# Fitting a nanobody to the surface of thioredoxin

How does a binder grip a site made mostly of loops? On this thioredoxin, a small redox protein from Actinomycetota, the site combines a tryptophan ring, an acidic side chain and stretches of backbone. Each could hold a partner, provided the binder can replace the water it displaces without crowding the surface.

The target sequence: MIELDAGTFEAAISDGPLLVDFWAPWCRPCKALEPILAELEATVPVAKLNVDDHPGLAARFDVLSIPTVTLFANGEPVSSLLGIRPKAHFTDWLTEVLPAAQVDADS

The starting nanobody: QVQLQESGGGLVQPGGSLRLSCAASGSDFTLVKMGWYRQDPGKGRELVALILSDGSTDYAGSVKGRFTISRDNAKNTVYLEMSSLKPEDTAVYYCNAAAAIDEYLVRPFWGQGTQVTVSS

This is the structural model for those sequences.
């Protein structure tokens, strides 16, 4: 799982669908979510961004609570889930949003 | 719900000192993190210092040895002691706190900012 910073963020969200985990090291539910997201890497690339190190990026994408997982496609945020959740919730969410995000990239 | 009230900013000469204070009110949530960020015009907000509820701290490299963060848990107040101030420390300083809303997520809260200006 890749850790993003201000220098790598734009390129990472432009290369195709990407889940970005907005997190902080002191955030217990953020740390509890990490193994769930590691399992999701089989389905879609996952990266993480430390909001303490990059508060401007968190603000730009309206991250008002953590953890927040945002699906990006073609440099744009598509959909977000807030808080720790079971893996099944993430897989159901991706089933709904991921095919549409990939198709809309060609329009 | 959590309200942050900052004080202590102002104008100071290079090499001078300031003490910033920020009092948190409006909730009995545990503040798992308190800290200070700063923002130059035209740039993003950057971390200056943070302090966790267990007392552990972290600092930006540019301020280590010159700034000290502390907290008074009884008053829900965080302090930033700034010494050996340089013109590049000029910025709006924002107090930040993070509250554990429930076991599923954490929410940050921000103060309105206080201006620190270091110039001769």
């Amino acid at each position: 799982m890749i850790e993003l910073d201000a220098g790598t963020f734009e390129a990472a969200i432009s290369d195709g669908p990407l889940l970005v985990d907005f997190w902080a090291p002191w955030c217990r539910p953020c740390k509890a979510l990490e193994p769930i997201l590691a399992e999701l890497e089989a389905t879609v690339p996952v990266a993480k961004l430390n909001v303490d190190d990059h508060p401007g990026l968190a603000a730009r994408f309206d991250v008002l609570s953590i953890p927040t997982v945002t699906l990006f496609a073609n440099g744009e945020p598509v959909s977000s889930l807030l808080g720790i959740r079971p893996k099944a919730h993430f897989t159901d969410w991706l089933t709904e949003v991921l095919p549409a995000a990939q198709v809309d990239a060609d329009s | 719900q959590v309200q942050l009230q900052e004080s202590g900013g102002g104008l100071v000469q290079p090499g001078g000192s300031l003490r910033l204070s920020c009092a948190a009110s409006g909730s009995d949530f545990t503040l798992v993190k308190m800290g200070w960020y700063r923002q130059d015009p035209g740039k993003g907000r950057e971390l200056v210092a943070l302090i966790l509820s267990d007392g552990s701290t972290d600092y930006a490299g540019s301020v280590k040895g010159r700034f000290t963060i502390s907290r008074d848990n009884a008053k829900n107040t965080v302090y930033l002691e700034m010494s050996s101030l340089k013109p590049e420390d000029t910025a709006v300083y924002y107090c930040n706190a993070a509250a554990a809303i429930d076991e599923y997520l954490v929410r940050p809260f921000w103060g309105q900012g206080t201006q620190v200006t270091v110039s001769s």

Residues are numbered sequentially along each chain, not by an antibody scheme. The structures and binding changes here are all computed, not measured.

Initially, the nanobody's Val32, Lys33, Leu52 and Ala98 gather around target Trp26, while its Lys33 and Tyr37 engage target Asp52. Its third binding loop, CDR3, hydrogen-bonds to the backbone of target Ile66 and Ile84. Every change is made in the nanobody, and each mutant is built from and compared with the incumbent, the best design so far.

## 1. Position 33

Problem: What happens on changing lysine 33 to arginine in CDR1?

Solution: Predicted binding is reduced. Lys33 lies against target Trp26 and forms a salt bridge with target Asp52, whereas the mutant has no reliable pose. Arginine keeps the charge, so its broader tip may be the difficulty.

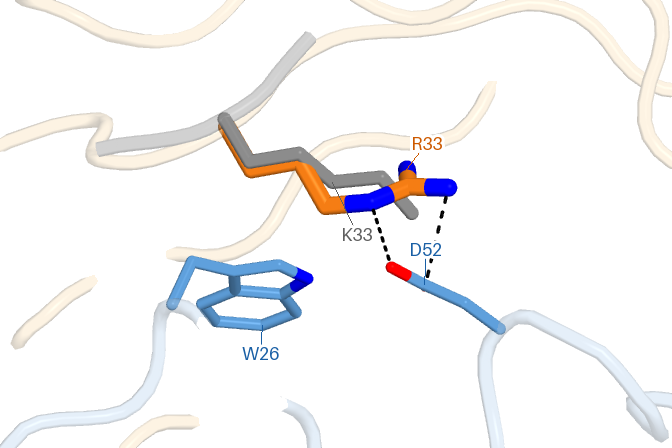
Lysine 33 to arginine near target Trp26 and Asp52, with the old side chain gray, the new one orange and target residues blue. These views use one predicted model apiece and draw its polar contacts as dashes; the description keeps to bonds found in a majority of the models.

## 2. Positions 101 and 105

Problem: How does CDR3 take isoleucine 101 to phenylalanine plus leucine 105 to methionine?

Solution: The modelled interaction gets stronger, and this mutant becomes the incumbent. Leu105 rests on target Gly83, but the longer, flexible methionine also reaches target Ser65 and Leu82. Framework Tyr37 gains a hydrogen bond to the backbone of target Asp52. Neither residue at 101 makes lasting contact, so methionine is the likelier contributor, though it is not tested alone.

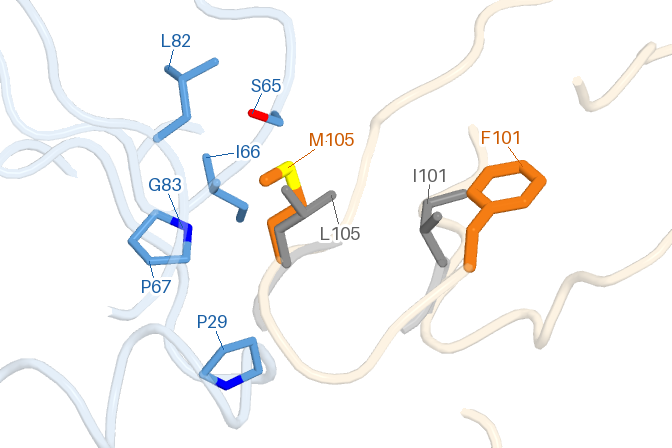
Leucine 105 to methionine and isoleucine 101 to phenylalanine, with target Ser65, Leu82 and Gly83.

## 3. Position 106

Problem: What about valine 106 to phenylalanine in CDR3?

Solution: The change is predicted to be strongly deleterious. Val106 nestles against target Trp26 and Ile66, pairing its backbone with the latter. With phenylalanine, the binder cannot be placed confidently, suggesting that a ring is too large here.

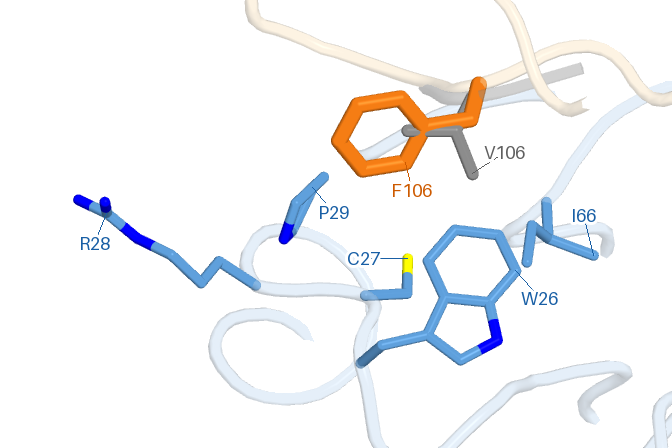
Valine 106 to phenylalanine near target Trp26, Pro29 and Ile66.

## 4. Positions 103 and 106

Problem: How do glutamate 103 to phenylalanine and valine 106 to isoleucine fare in CDR3?

Solution: The pair underperforms badly in silico. Ile106 keeps the backbone bond to target Ile66 and touches target Trp26, Cys27 and Pro29. Glu103 grazes target Pro29 and Ile84, and Phe103 only Pro29. These modest shifts do not explain the loss.

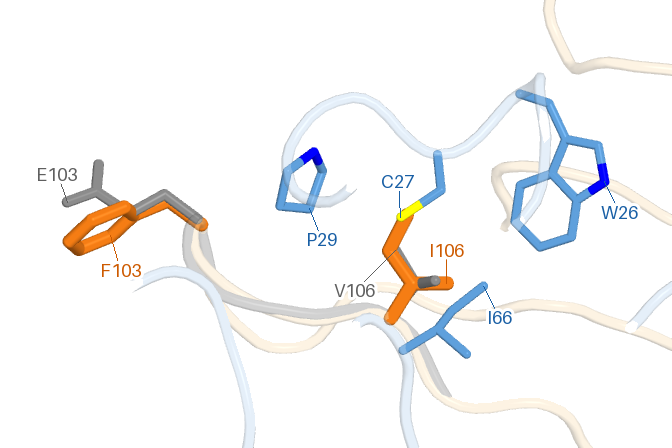
Valine 106 to isoleucine and glutamate 103 to phenylalanine, with target Trp26, Cys27, Pro29 and Ile66.

## 5. Position 98

Problem: What follows from alanine 98 to leucine, early in CDR3?

Solution: The modelled interaction gets much weaker, and no dependable pose emerges. Alanine's methyl group already touches target Trp26, so leucine probably overfills the space.

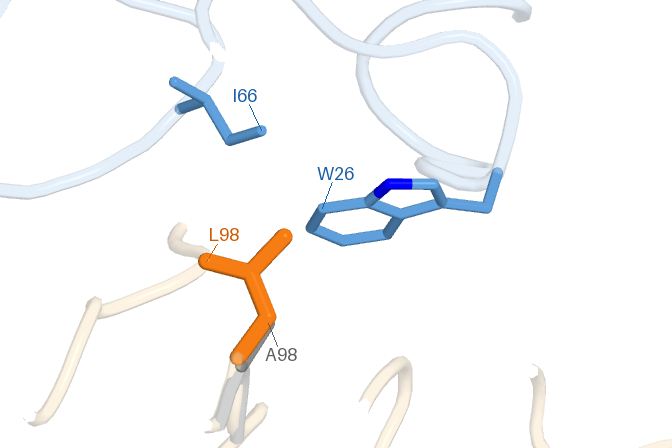
Alanine 98 to leucine, laid onto the earlier design's pose, near target Trp26 and Ile66.

## 6. Position 104

Problem: What does tyrosine 104 to phenylalanine do in CDR3?

Solution: Predicted binding is essentially unchanged, and tyrosine stays. Both residues lean on target Ile84 and hydrogen-bond to it through the backbone, so the hydroxyl appears dispensable.

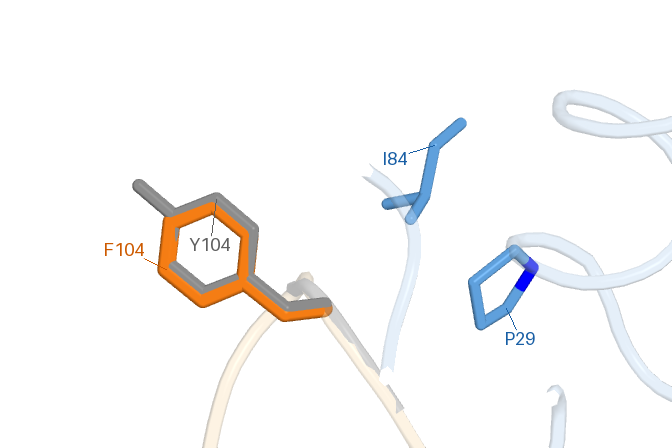
Tyrosine 104 to phenylalanine beside target Pro29 and Ile84.

## 7. Positions 104 and 107

Problem: What if CDR3 carries tyrosine 104 to aspartate and arginine 107 to glycine?

Solution: Predicted binding is sharply reduced, with no trustworthy pose. The changes remove a ring from target Ile84 and a long side chain from target Ser65. A charge beside a greasy residue could be costly, as could a loop loosened by glycine.

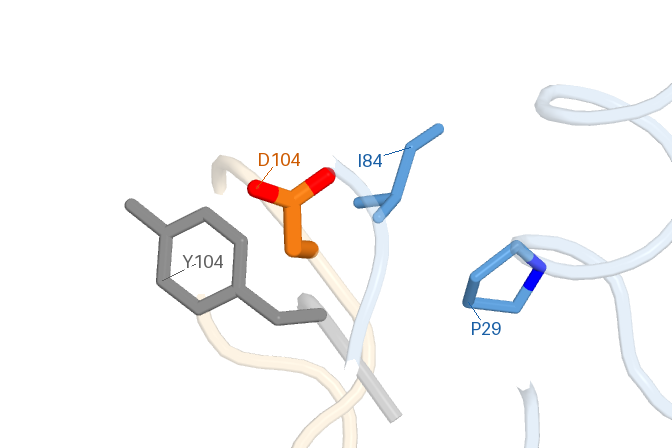
Tyrosine 104 to aspartate near target Pro29 and Ile84.

## 8. Positions 33 and 52

Problem: How does lysine 33 to tryptophan combine with leucine 52 to tryptophan in CDR2?

Solution: The mutant heavily underperforms in silico, and its placement is uncertain. Both original residues touch target Trp26, where the new rings may crowd each other. Tryptophan also cannot replace the salt bridge to target Asp52.

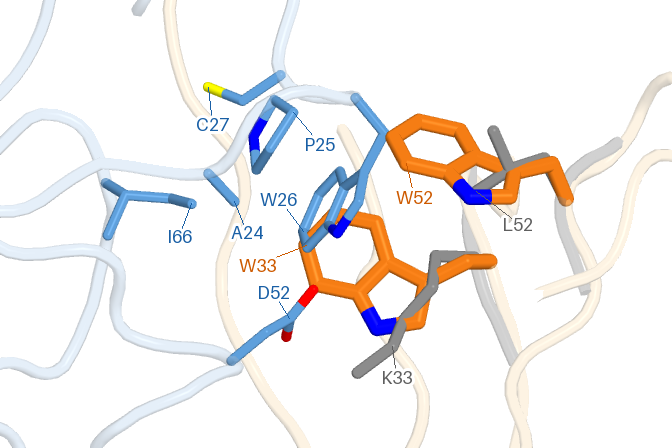
Lysine 33 to tryptophan and leucine 52 to tryptophan, laid onto the earlier design's pose, near target Trp26 and Asp52.

## 9. Positions 32 and 50

Problem: What comes of valine 32 to serine in CDR1 with leucine 50 to phenylalanine in CDR2?

Solution: The modelled interaction gets far weaker, leaving no convincing pose. Val32 offers target Trp26 a hydrophobic surface that serine lacks, while Leu50 only brushes target Asp52. Lost packing, added bulk or both could be responsible.

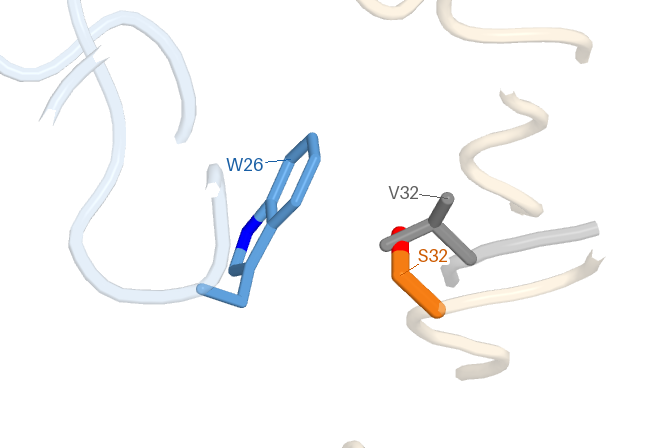
Valine 32 to serine beside target Trp26.

## 10. Positions 105 and 106

Problem: How does CDR3 respond to methionine 105 to proline and valine 106 to tryptophan?

Solution: The combination is predicted to be highly deleterious, and the pose is unresolved. Proline gives up methionine's reach across target Ser65, Leu82 and Gly83 and constrains the backbone. Tryptophan may crowd target Trp26 and Ile66, as suspected for phenylalanine.

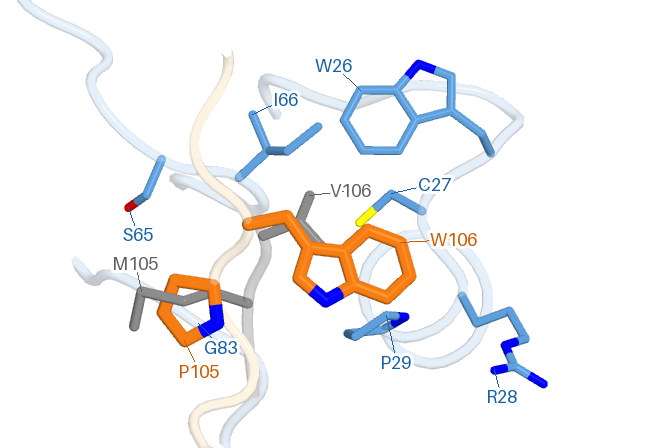
Valine 106 to tryptophan and methionine 105 to proline, with target Trp26, Ser65, Ile66 and Gly83.

## 11. Positions 33 and 98

Problem: What about lysine 33 to isoleucine together with alanine 98 to valine?

Solution: Predicted binding is greatly reduced, without a credible pose. Both changes put branched side chains at positions bordering target Trp26, and target Asp52 loses its positive partner. Extra hydrophobic bulk apparently does not compensate.

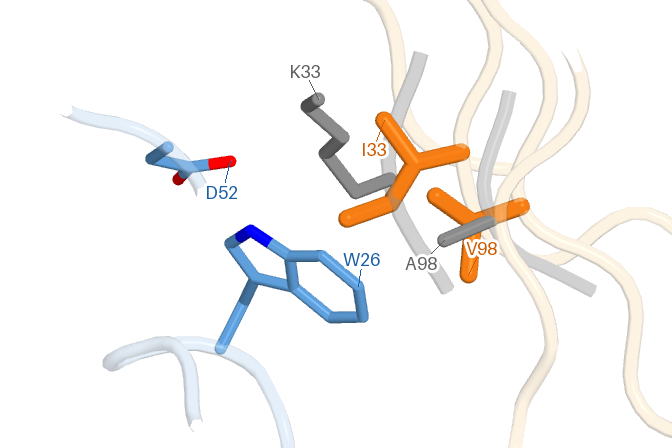
Lysine 33 to isoleucine and alanine 98 to valine near target Trp26 and Asp52.

## 12. Position 33

Problem: What is the effect of lysine 33 to glutamate?

Solution: The modelled interaction gets much weaker, and the binder finds no clear placement. The salt bridge with target Asp52 would become a meeting of negative charges, which probably repel.

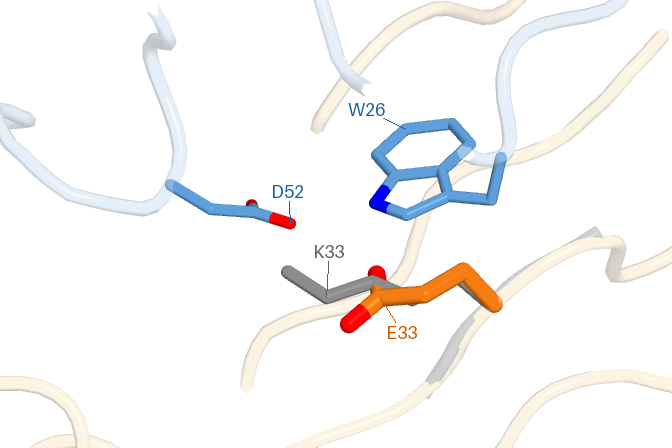
Lysine 33 to glutamate, laid onto the earlier design's pose, near target Trp26 and Asp52.

## 13. Positions 98 and 107

Problem: How do alanine 98 to serine and arginine 107 to serine fare?

Solution: The mutant underperforms in silico. Ser98 still touches target Trp26, Ser107 hydrogen-bonds to target Ser65 where arginine packed, and the binder's Pro108 settles against target Leu64. However, its Tyr37 loses the bond to the backbone of target Asp52. A new hydrogen bond need not be a net gain, since polar groups must first shed water.

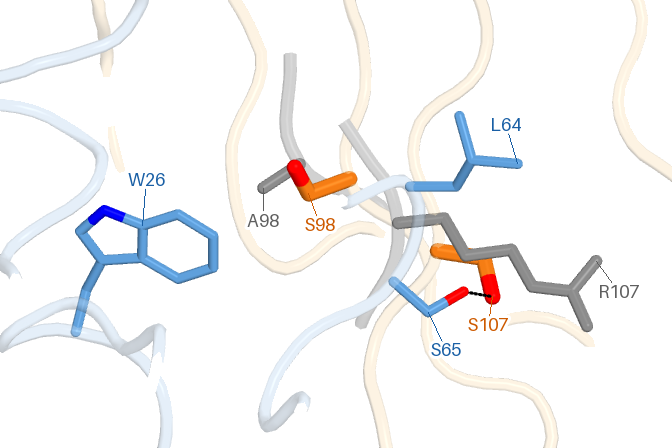
Arginine 107 to serine and alanine 98 to serine, with target Trp26, Leu64 and Ser65.

## 14. Positions 33 and 104

Problem: What happens with lysine 33 to arginine plus tyrosine 104 to serine?

Solution: Predicted binding is severely reduced. Here arginine does keep the contact with target Trp26 and the salt bridge to target Asp52. Ser104 retains the backbone bond to target Ile84 but loses the packing. That loss plausibly matters, although arginine alone is already unfavorable.

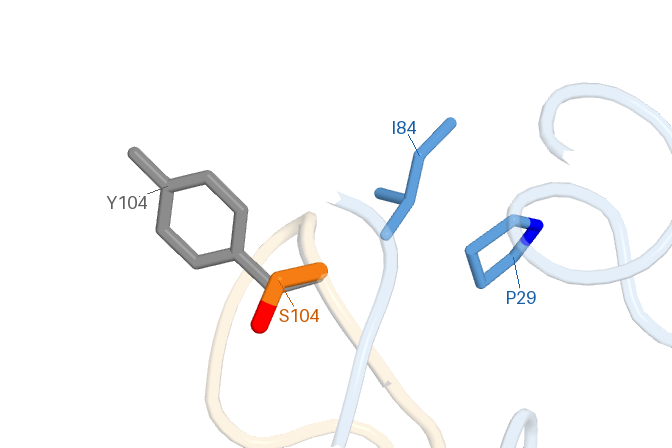
Tyrosine 104 to serine near target Pro29 and Ile84.

## 15. Position 108

Problem: What does proline 108 to leucine do, late in CDR3?

Solution: The modelled interaction gets much stronger, making this the incumbent. Pro108 only skims target Leu64 and Ser65, whereas leucine packs against target Leu64 and Ile66 and forms a backbone hydrogen bond with Leu64. Proline has no amide hydrogen to donate, so the change probably helps through both backbone and side chain.

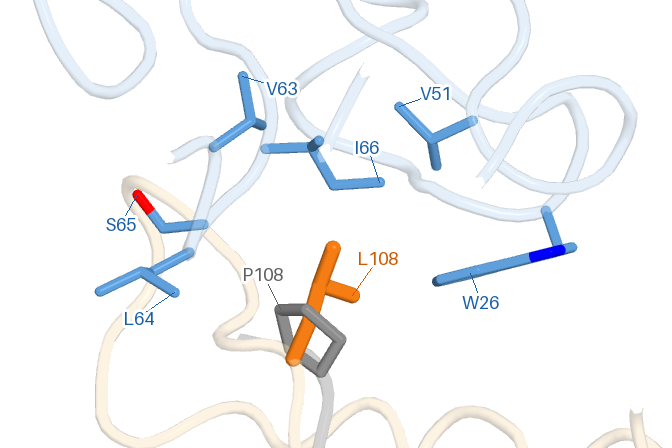
Proline 108 to leucine beside target Leu64, Ser65 and Ile66.

## 16. Position 106

Problem: How does valine 106 to asparagine compare?

Solution: The change is predicted to be about neutral, and valine stays. Asparagine no longer packs against target Ile66 but keeps the backbone bond to it and the contact with target Trp26. Compact size may matter more here than hydrophobicity.

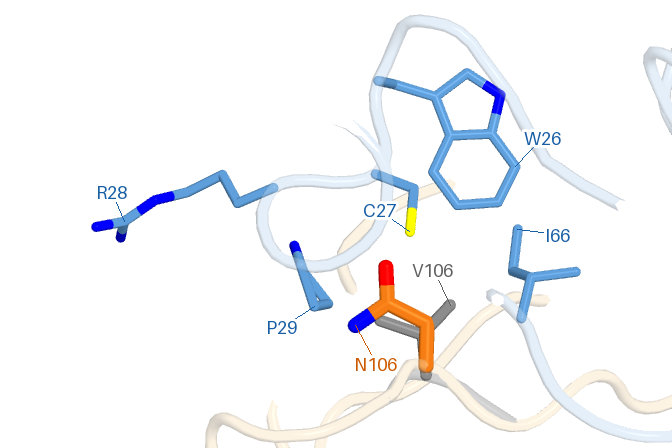
Valine 106 to asparagine near target Trp26, Pro29 and Ile66.

## 17. Position 52

Problem: What about leucine 52 to phenylalanine?

Solution: Predicted binding is reduced. Both side chains touch target Trp26, so the contacts offer no explanation. A rigid ring may simply fit less well.

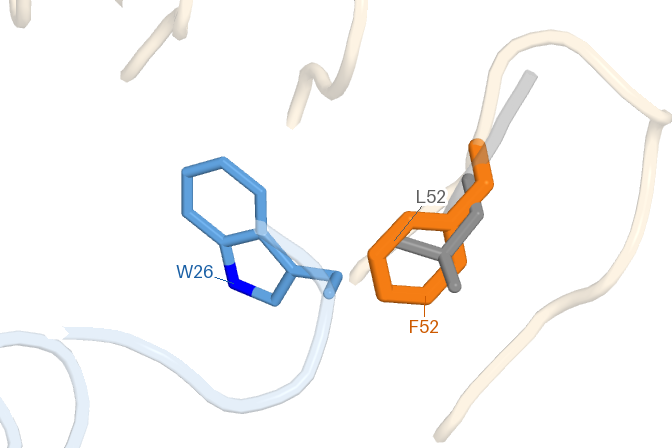
Leucine 52 to phenylalanine beside target Trp26.

## 18. Positions 28 and 98

Problem: What comes of aspartate 28 to glycine in CDR1 with alanine 98 to glycine?

Solution: Predicted binding is improved, and the mutant becomes the incumbent. Position 28 has no steady contact before or after, and Gly98 merely grazes target Trp26 where alanine packed. The binder's Val106 shifts its packing from target Ile66 to Pro29. The glycines may let the loops settle differently, but neither can be credited alone.

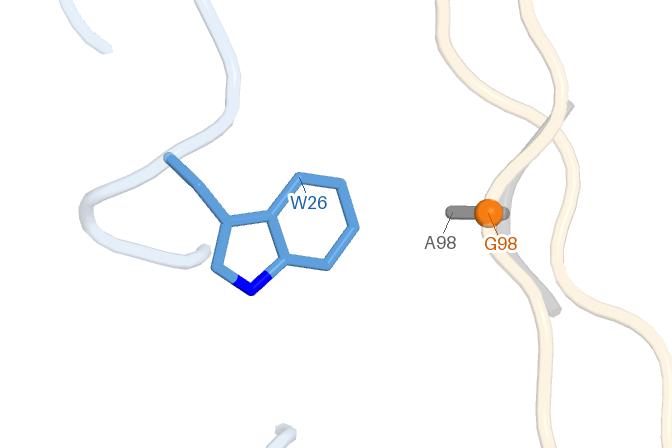
Alanine 98 to glycine beside target Trp26.

## 19. Positions 104 and 106

Problem: How do tyrosine 104 to phenylalanine and valine 106 to isoleucine fare together?

Solution: The pair is predicted to be roughly neutral, so the incumbent stays. The backbone bonds to target Ile84 and Ile66 persist. Ile106 adds contact with target Cys27, while the binder's Tyr37 stops packing against target Asp52. This tolerance of isoleucine casts suspicion on Phe103 in mutant 4, though the backgrounds differ.

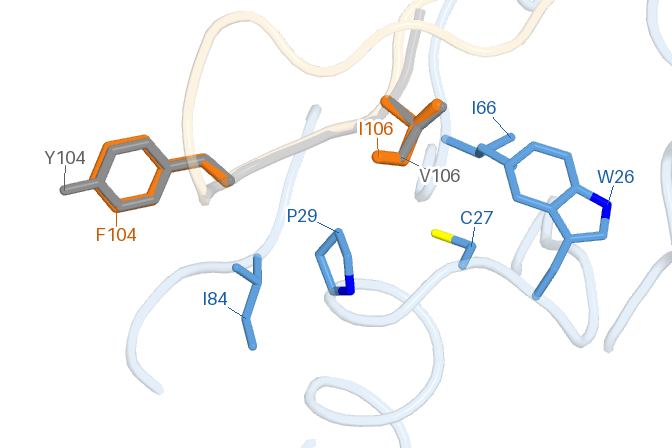
Valine 106 to isoleucine and tyrosine 104 to phenylalanine, with target Trp26, Cys27, Ile66 and Ile84.

## What this target wants

The best design is mutant 18, with Gly28, Gly98, Phe101, Met105 and Leu108 replacing the starting residues. Its interface is confidently modelled, and its predicted binding is greatly improved over the start.

Its sequence: QVQLQESGGGLVQPGGSLRLSCAASGSGFTLVKMGWYRQDPGKGRELVALILSDGSTDYAGSVKGRFTISRDNAKNTVYLEMSSLKPEDTAVYYCNAGAAFDEYMVRLFWGQGTQVTVSS

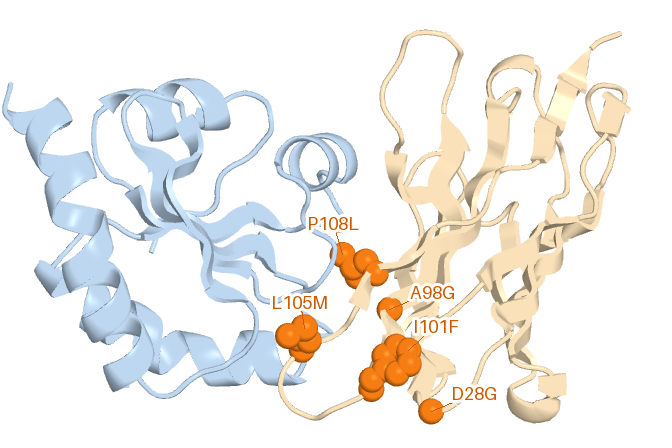
The whole final complex, with the target pale blue, the binder pale orange and side chains that differ from the start as orange spheres.

Around target Trp26, the predictions favor the binder's modest hydrophobic residues, Val32 and Leu52, with very little bulk at 98. Target Asp52 is best served by Lys33 and hydrogen bonds from Tyr37. The binder's Tyr37 and Trp110 also cover target Pro55, though neither is varied.

Along CDR3, the predictions favor backbone pairing from positions 104, 106 and 108 to target Ile84, Ile66 and Leu64, respectively. The preferred side chains are an aromatic ring at 104, a compact residue at 106 and leucine at 108, with methionine at 105 as part of a favorable pair of changes.

They argue against replacing Lys33, enlarging position 98, putting rings at 52 or 106, and leaving proline at 108, where the backbone can otherwise bond to the target.